# Fitting a minibinder to the exposed sheet of a PII-like protein

An exposed β-sheet poses a mixed chemical problem: its hydrophobic face needs covering, while the backbone at its edges and the polar side chains around it need partners to replace any water displaced. Here the sheet belonged to a PII-like signaling protein from Marinifilaceae, and the binder was a 79-residue miniprotein. All the structures and binding outcomes below were predicted by computation, and none was measured.

Target sequence: MKVVIIFCVKAFYKELKQVYNKAGIDAYSEFDVRGYTNKRSGKCEAPNWFASSKDHYDSIATFSFLNQEKGDVLMKQIEEFNKGIDCCSPIHAYMLDVEKFI

Starting binder: SNGYVDINKGVTPEQLRQILGAMISFAEDVFERTRDPTARRRLIMILRIFIAAVRKRPDAIDPEVQRLLDELIAIVEGQ

The two are predicted to dock like this:
Amino acid sequence: MKVVIIFCVKAFYKELKQVYNKAGIDAYSEFDVRGYTNKRSGKCEAPNWFASSKDHYDSIATFSFLNQEKGDVLMKQIEEFNKGIDCCSPIHAYMLDVEKFI
Amino acid sequence: SNGYVDINKGVTPEQLRQILGAMISFAEDVFERTRDPTARRRLIMILRIFIAAVRKRPDAIDPEVQRLLDELIAIVEGQ
């Protein structure tokens, strides 16, 4: 079993939902968050307007528990989406192994 | 590197620093705003799974990564 954790700027929220739909993922949890910038790093290397203020940037965090096949599909579709954007605010996705939970 | 990371396949210290920063900001924001005990327990579980996954990559844990990891552990354990 896998968990996929996603951070996405709200500007790409509709695109993220389309990615979920294409991957056949019907269930995931989401949270509104205030940006995704690491305070400790303090860096912003935004080449465009999408990341002009990381301290106040509205974002969505999602997580889903998936089998290997759906996890791989989701991660590939996010990778393809990120190739098509020209900014420093890509969709961030992290896939992790999980022990079985009930 | 550009927001796509399978931690189980390999990760650099730079990637881990970026991921840990995002997870710290996420944890701080959500624990501040989320009052539902069930949602908070699920968040703690997810964060512990993430911490465990990072610990399986000692080759990518430099001193800065370790410091950020310790910060995230402290946030989770303070809940």
């Amino acid at each position: 079993m896998k968990v996929v954790i996603i951070f996405c700027v709200k500007a790409f929220y509709k695109e993220l939902k389309q990615v979920y739909n294409k991957a056949g993922i019907d269930a995931y949890s989401e949270f509104d968050v205030r940006g995704y910038t690491n305070k400790r790093s303090g860096k912003c290397e935004a080449p465009n307007w999408f990341a002009s203020s990381k301290d106040h940037y509205d974002s969505i965090a999602t997580f889903s528990f998936l089998n290997q096949e759906k996890g791989d599909v989701l991660m590939k579709q996010i990778e393809e989406f990120n190739k098509g954007i020209d900014c420093c605010s890509p969709i961030h996705a992290y896939m992790l192994d999980v022990e079985k939970f009930i | 590197s550009n927001g796509y990371v399978d931690i189980n396949k390999g990760v650099t210290p730079e990637q881990l620093r970026q991921i840990l920063g995002a997870m710290i900001s996420f944890a701080e924001d959500v624990f501040e705003r989320t009052r539902d005990p069930t949602a908070r327990r699920r968040l703690i579980m997810i964060l512990r799974i993430f911490i465990a996954a990072v610990r399986k990559r000692p080759d990518a844990i430099d001193p800065e990564v370790q410091r950020l990891l310790d910060e995230l552990i402290a946030i989770v354990e303070g809940q």

At the start, binder G3 and V5 paired with the backbone of the target strand carrying A93 and M95. Binder helix 1 lay across target I5, F7 and F31, and helix 2 covered target F63, F65 and L96. Each trial made one or more swaps in the binder and was compared with the best design so far.

## Trial 1: G21→L

Binder G21, in helix 1, had no lasting contact with the target. With leucine there, the design ranked about the same, and the swap was not kept. Leucine found no steady partner either, so its extra hydrophobic surface probably went unused, although binder N8 picked up target L96.

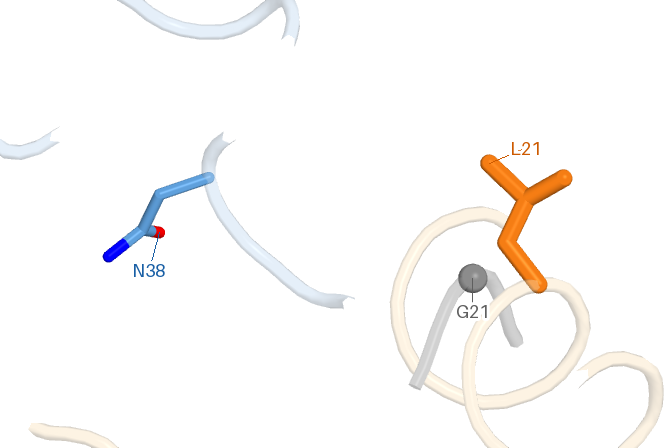
G21→L near target N38, with the old side chain gray, the new one orange and target residues blue. The close-ups each come from a single predicted structure, whose polar contacts are dashed; the description keeps to bonds found in a majority of the models.

## Trial 2: D29→Q

Binder D29, further along helix 1, rested against target R34. Computed binding hardly moved with glutamine, so aspartate stayed. Q29 lay against target V33 and hydrogen-bonded to the backbone of target R34, apparently an even trade between polar side chains.

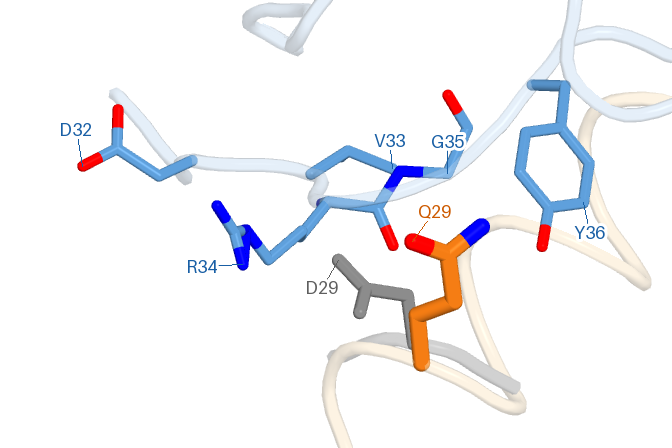
D29→Q beside target V33, R34 and G35.

## Trial 3: L68→F

Binder L68 sat in helix 3 without a regular target partner. Phenylalanine was predicted to be harmless but no help, and was left out. It also stayed off the interface. Elsewhere, binder S25 met target Y36, and binder R33 came near the like charge of target R34.

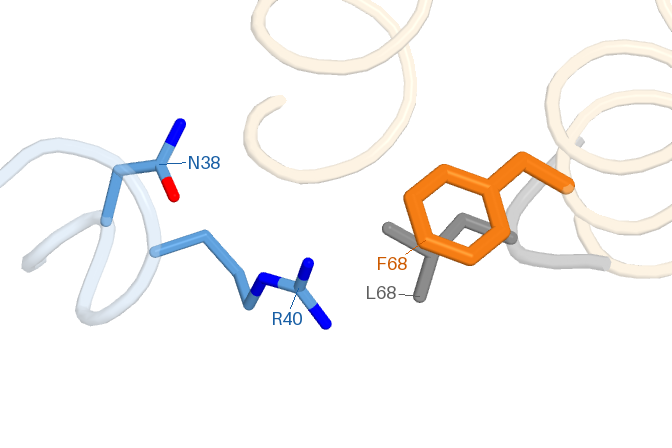
L68→F with target N38 and R40.

## Trial 4: I19→A + K56→R

Binder I19 in helix 1 leaned on target Y94, while binder K56 in helix 2 had no stable contact. The pair was predicted to boost binding and was carried forward.

A19 still reached target Y94, and R56 formed a salt bridge with target E99. Binder D6 and N8 also gained packing against target M95 and L96, respectively. Arginine's reach may have suited the acidic rim, or alanine may have let the helix settle closer, but neither swap was tested alone.

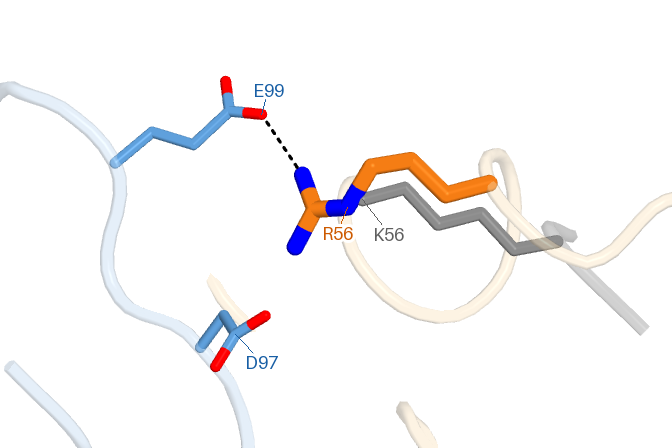
K56→R with target D97 and E99.

## Trial 5: D29→M

In the updated design, binder D29 engaged target R34 through packing, a salt bridge and a hydrogen bond to its backbone. Methionine ranked worse and was dropped. The complex could not be modelled reliably, so it is only an inference that this edge of the site preferred a polar side chain.

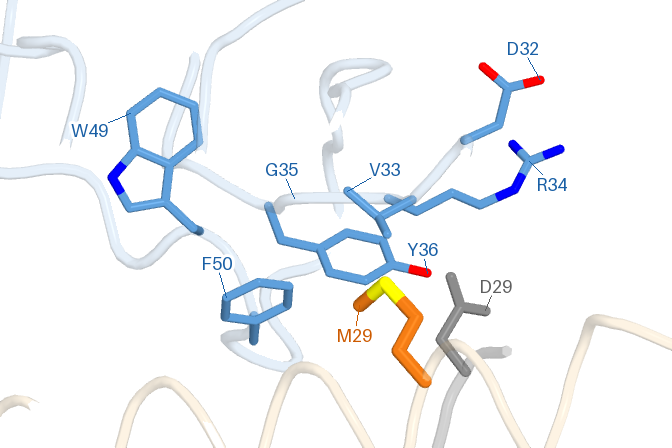
D29→M near target D32, V33, R34 and Y36.

## Trial 6: D6→L + E32→Q + I49→P

D6 in the binder's strand touched target M95, E32 in helix 1 formed a salt bridge with target R34, and I49 in helix 2 covered target F65 and V98. Computed binding went down sharply, and the set was discarded.

No trustworthy placement emerged. Proline lacks the backbone NH that a helix needs, making it the obvious suspect, though removing the acidic side chains could also have contributed.

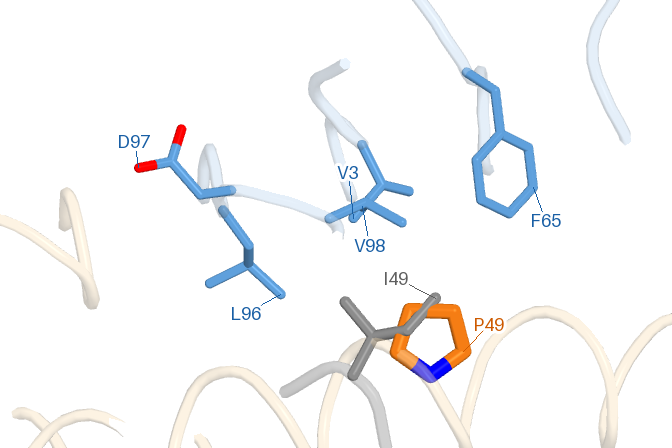
I49→P among target F65, L96 and V98.

## Trial 7: A19→T + M45→L

Binder A19 contacted target Y94, and binder M45 in helix 2 lay against target F65. This variant was inferior by the score and was set aside. Its binding geometry was too uncertain to read. Both swaps introduced branching, which might have fitted poorly against the aromatic rings, but their effects could not be separated.

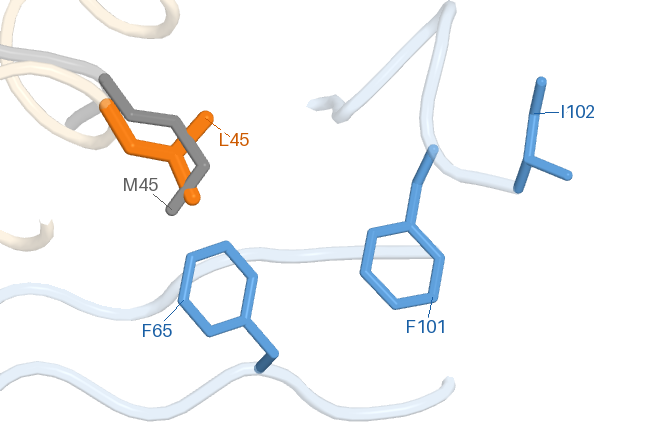
M45→L beside target F65, F101 and I102.

## Trial 8: F50→L

Binder F50, in helix 2, sat against target L96. Leucine was predicted to diminish binding, so phenylalanine remained. L50 still touched target L96, but binder N8 lost its contact with that residue. The larger ring probably filled the space more completely and supported the neighboring loop.

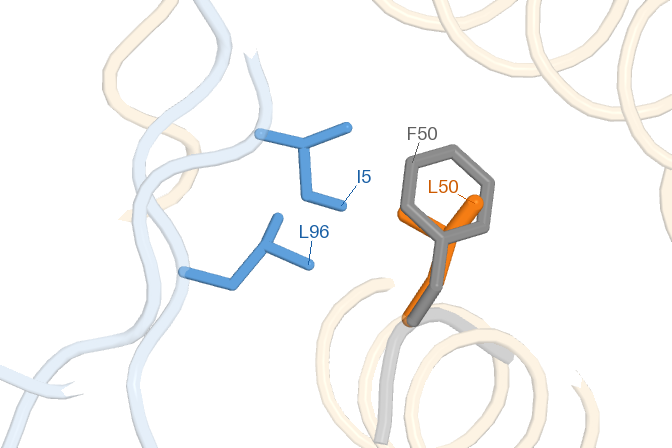
F50→L with target I5 and L96.

## Trial 9: D6→A + K9→R + S25→P

Binder D6 rested on target M95, binder loop residue K9 grazed target Q68 and D72, and S25 in helix 1 met the target's F50. The combination ranked worse and was not adopted. The prediction gave no dependable arrangement of the chains. Proline may have distorted helix 1, although the other swaps could not be cleared of blame.

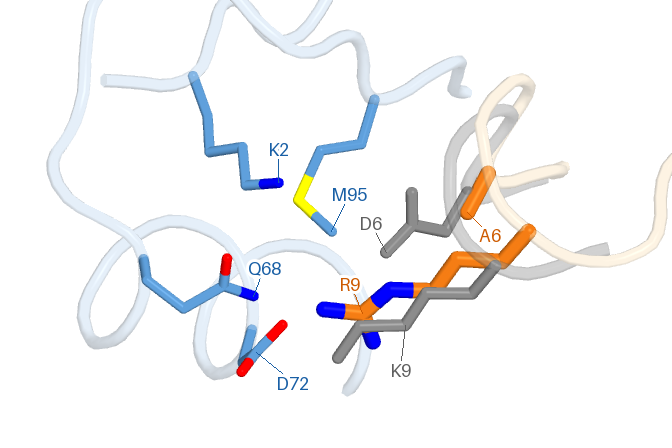
K9→R and D6→A near target Q68, D72 and M95.

## Trial 10: L43→V

Binder L43, in helix 2, made no consistent contact with the target. With valine, computed binding went up, and this became the best design so far.

V43 nestled against target F31, while binder F26 gave up its contact with that ring. Binder D6 also came near the like charge of target D72. Since a shorter side chain gained a contact, the benefit likely came from local repacking around target F31.

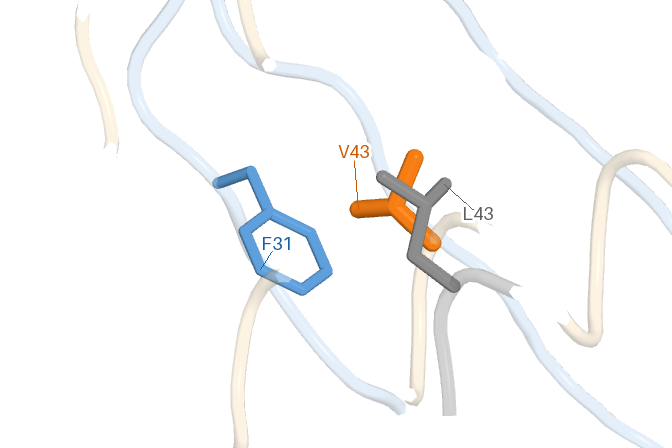
L43→V beside target F31.

## Trial 11: M23→Y + F26→L

Both positions faced the sheet from binder helix 1: M23 touched target I5, F7 and Y94, and F26 touched target F7, V33, A61 and F63. The pair was predicted to be very harmful and was rejected.

There was no reliable model of the new contacts. Tyrosine may have crowded a space suited to flexible methionine, and leucine may have underfilled the place of an aromatic ring. Either or both could explain the loss.

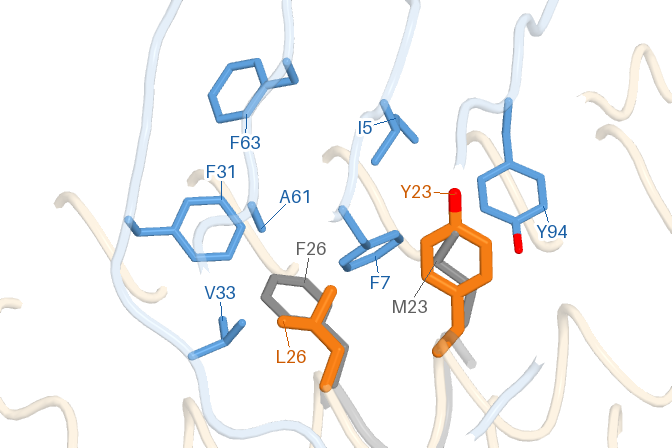
M23→Y and F26→L among target I5, F7, V33, F63 and Y94.

## Trial 12: A53→N

Binder A53, in helix 2, lay against target L96. Asparagine was superior by the score and was retained. It preserved that packing and hydrogen-bonded to the backbone of target D97, as binder R56 lost its own bond to that backbone. A short amide plausibly served this spot at less cost in flexibility than a long arginine.

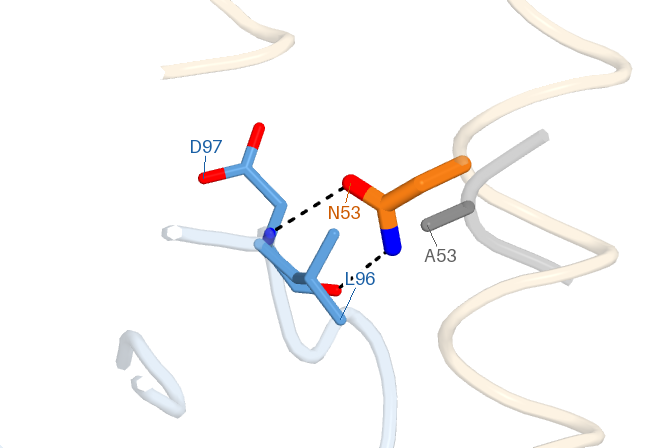
A53→N with target L96 and D97.

## Trial 13: A22→D

Binder A22, in helix 1, touched target F7. Aspartate was predicted to be helpful and joined the design.

D22 kept that contact, pressed against target Y94, and hydrogen-bonded to target H92 and Y94. Histidine and tyrosine both carry polar groups that can satisfy a carboxylate, which probably made a charge welcome beside the hydrophobic patch. The gain came despite binder I49 losing contact with target F65.

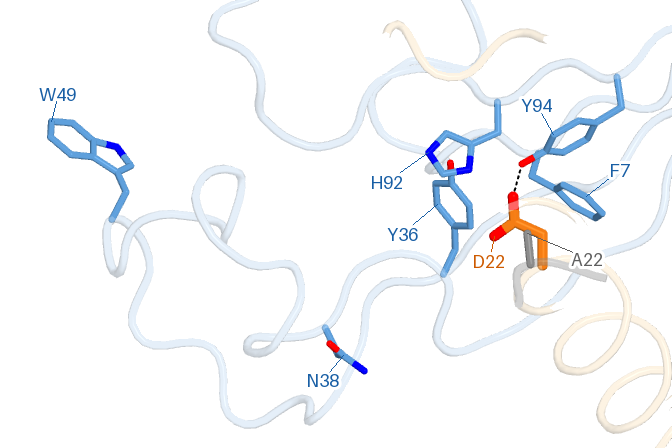
A22→D with target F7, H92 and Y94.

## Trial 14: D29→S

By now binder D29 lay against target V33 and R34 and bonded to the latter's backbone. Serine left computed binding essentially unchanged and was not taken up in this trial. S29 kept the backbone bond and the contact with target V33, while binder V30 gained target F31 and binder I49 regained target F65. The negative charge therefore seemed dispensable.

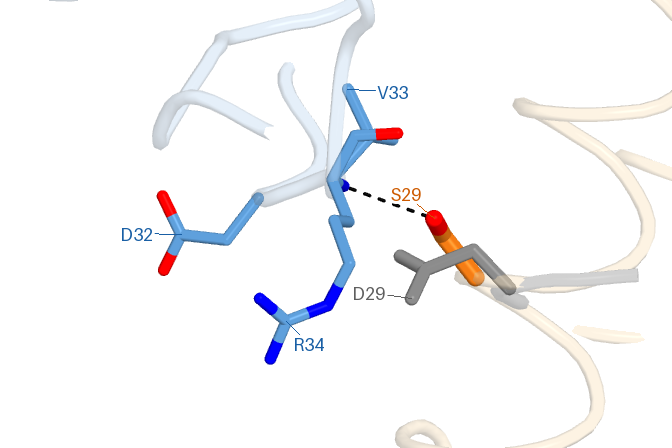
D29→S beside target D32, V33 and R34.

## Trial 15: N2→R + D29→N + I49→A

Binder loop residue N2 made a backbone hydrogen bond to target N82, binder D29 held target V33 and R34, and binder I49 covered target L96 and V98. Together the swaps ranked worse, and none was kept.

N29 reproduced the aspartate's contacts, but R2 only brushed target N82 and P90, and A49 scarcely reached target L96, D97 and V98. The lost hydrogen bond or the thinner hydrophobic cover was thus a likelier cause than the change at position 29.

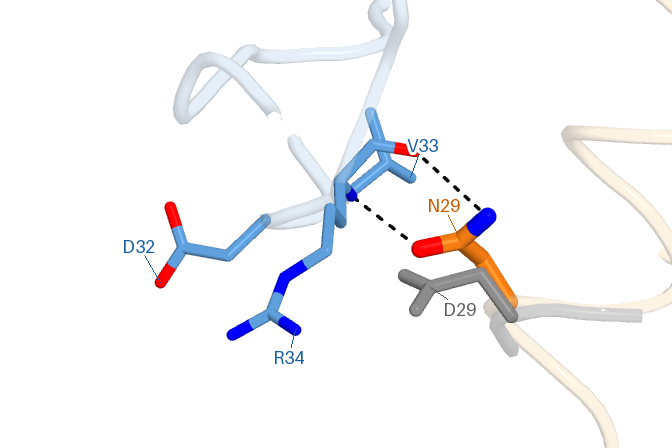
D29→N beside target D32, V33 and R34.

## Trial 16: D29→S + R42→N + I46→V

Binder D29 still engaged target V33 and R34. In binder helix 2, R42 had no settled partner, and I46 sat on target I5, F63 and F65. This set was predicted to boost binding, and all three swaps were carried forward.

S29 kept target V33 and the bond to the target R34 backbone, N42 skimmed target F63, and V46 retained isoleucine's partners. Binder Q18 gained a hydrogen bond to target Y94, binder S25 bonded to the target R34 backbone, and binder V30 met target F31. Binder D6 was also no longer close to target D72.

Because D29→S alone had been neutral, the gain probably required one or both helix 2 swaps, perhaps because smaller side chains let the binder seat more closely.

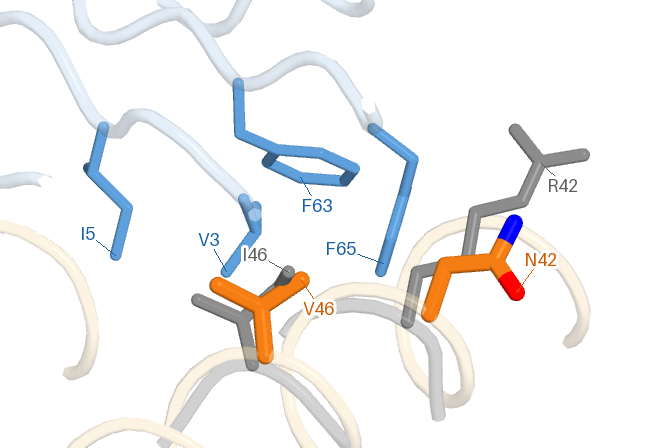
I46→V and R42→N with target I5, F63 and F65.

## Trial 17: Q18→L

Binder Q18, in helix 1, rested on target H92 and hydrogen-bonded to target Y94. Leucine ranked about level, so glutamine stayed. L18 made only glancing contact with target Y94, and the contacts did not explain why losing the bond cost so little.

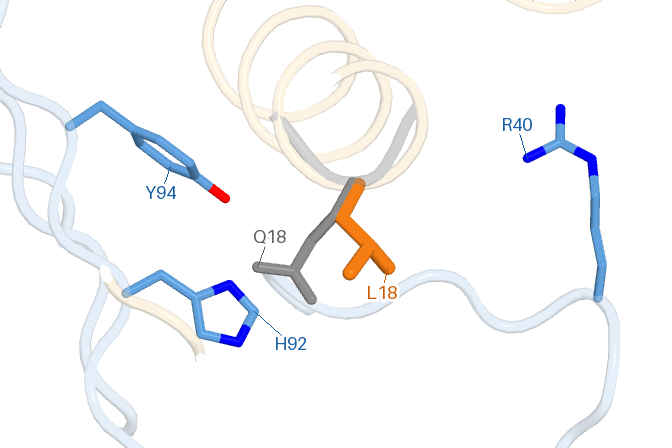
Q18→L near target H92 and Y94.

## Trial 18: S25→D + R33→N

In binder helix 1, S25 bonded to the backbone of target R34, and R33 just reached target D32. The pair made no clear difference to predicted binding and was not retained. D25 only skirted target R34, G35 and Y36, whereas N33 bonded to the backbone of target D32 and touched target Y57. A loss at one position may have offset a gain at the other.

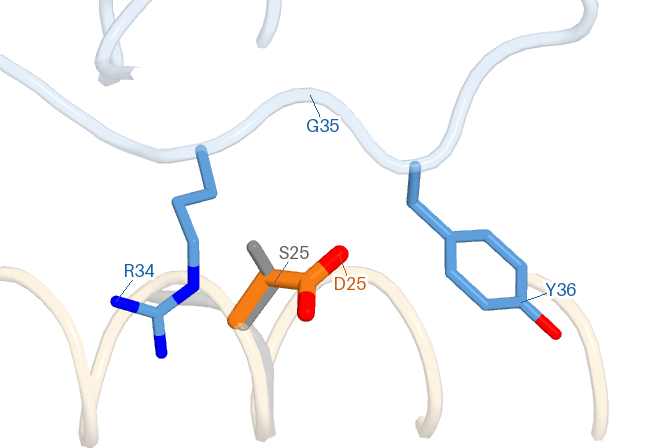
S25→D beside target R34, G35 and Y36.

## The best design and what the predictions favor

The design from trial 16 was best overall and ranked far better than the start. It carried I19→A + A22→D + D29→S + R42→N + L43→V + I46→V + A53→N + K56→R.

Final binder: SNGYVDINKGVTPEQLRQALGDMISFAESVFERTRDPTARRNVIMVLRIFIANVRRRPDAIDPEVQRLLDELIAIVEGQ

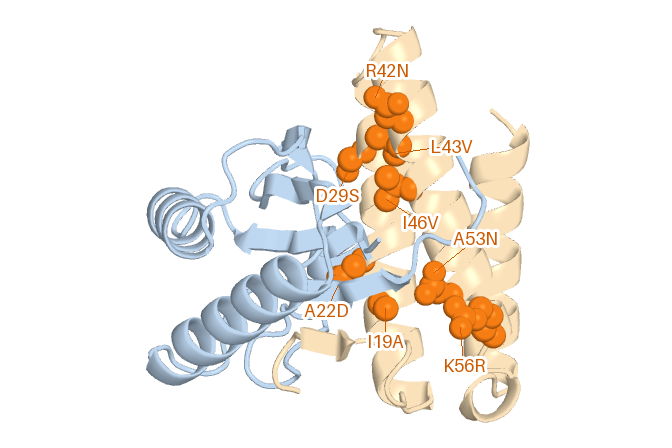
The whole final complex, with the target pale blue, the binder pale orange and side chains that differ from the start as orange spheres.

The predictions favor a binder that pairs its backbone, through G3, V5 and I7, with target A93 and M95, then covers the sheet with well-fitted hydrophobic side chains. Binder M23 and F26 covered the area around target F7, while binder M45, V46, I49 and F50 spanned target F63, F65, L96 and V98. The preferred size depended on the position: valine outranked leucine at binder position 43, whereas phenylalanine outranked it at 50.

Around that core, they favor polar groups with specific partners: aspartate at binder position 22 for target H92 and Y94, asparagine at 53 for the target D97 backbone, and a polar residue, charged or not, at 29 for the target R34 backbone. Arginine at 56 paired with target E99, though its benefit was never isolated.

They argue against methionine at binder position 29 and leucine at 50. With less certainty, since these swaps came in groups, they also disfavor proline in the contacting helices, alanine at 49, and the pairs M23→Y + F26→L and A19→T + M45→L. Extra hydrophobic bulk away from the interface brought no predicted gain.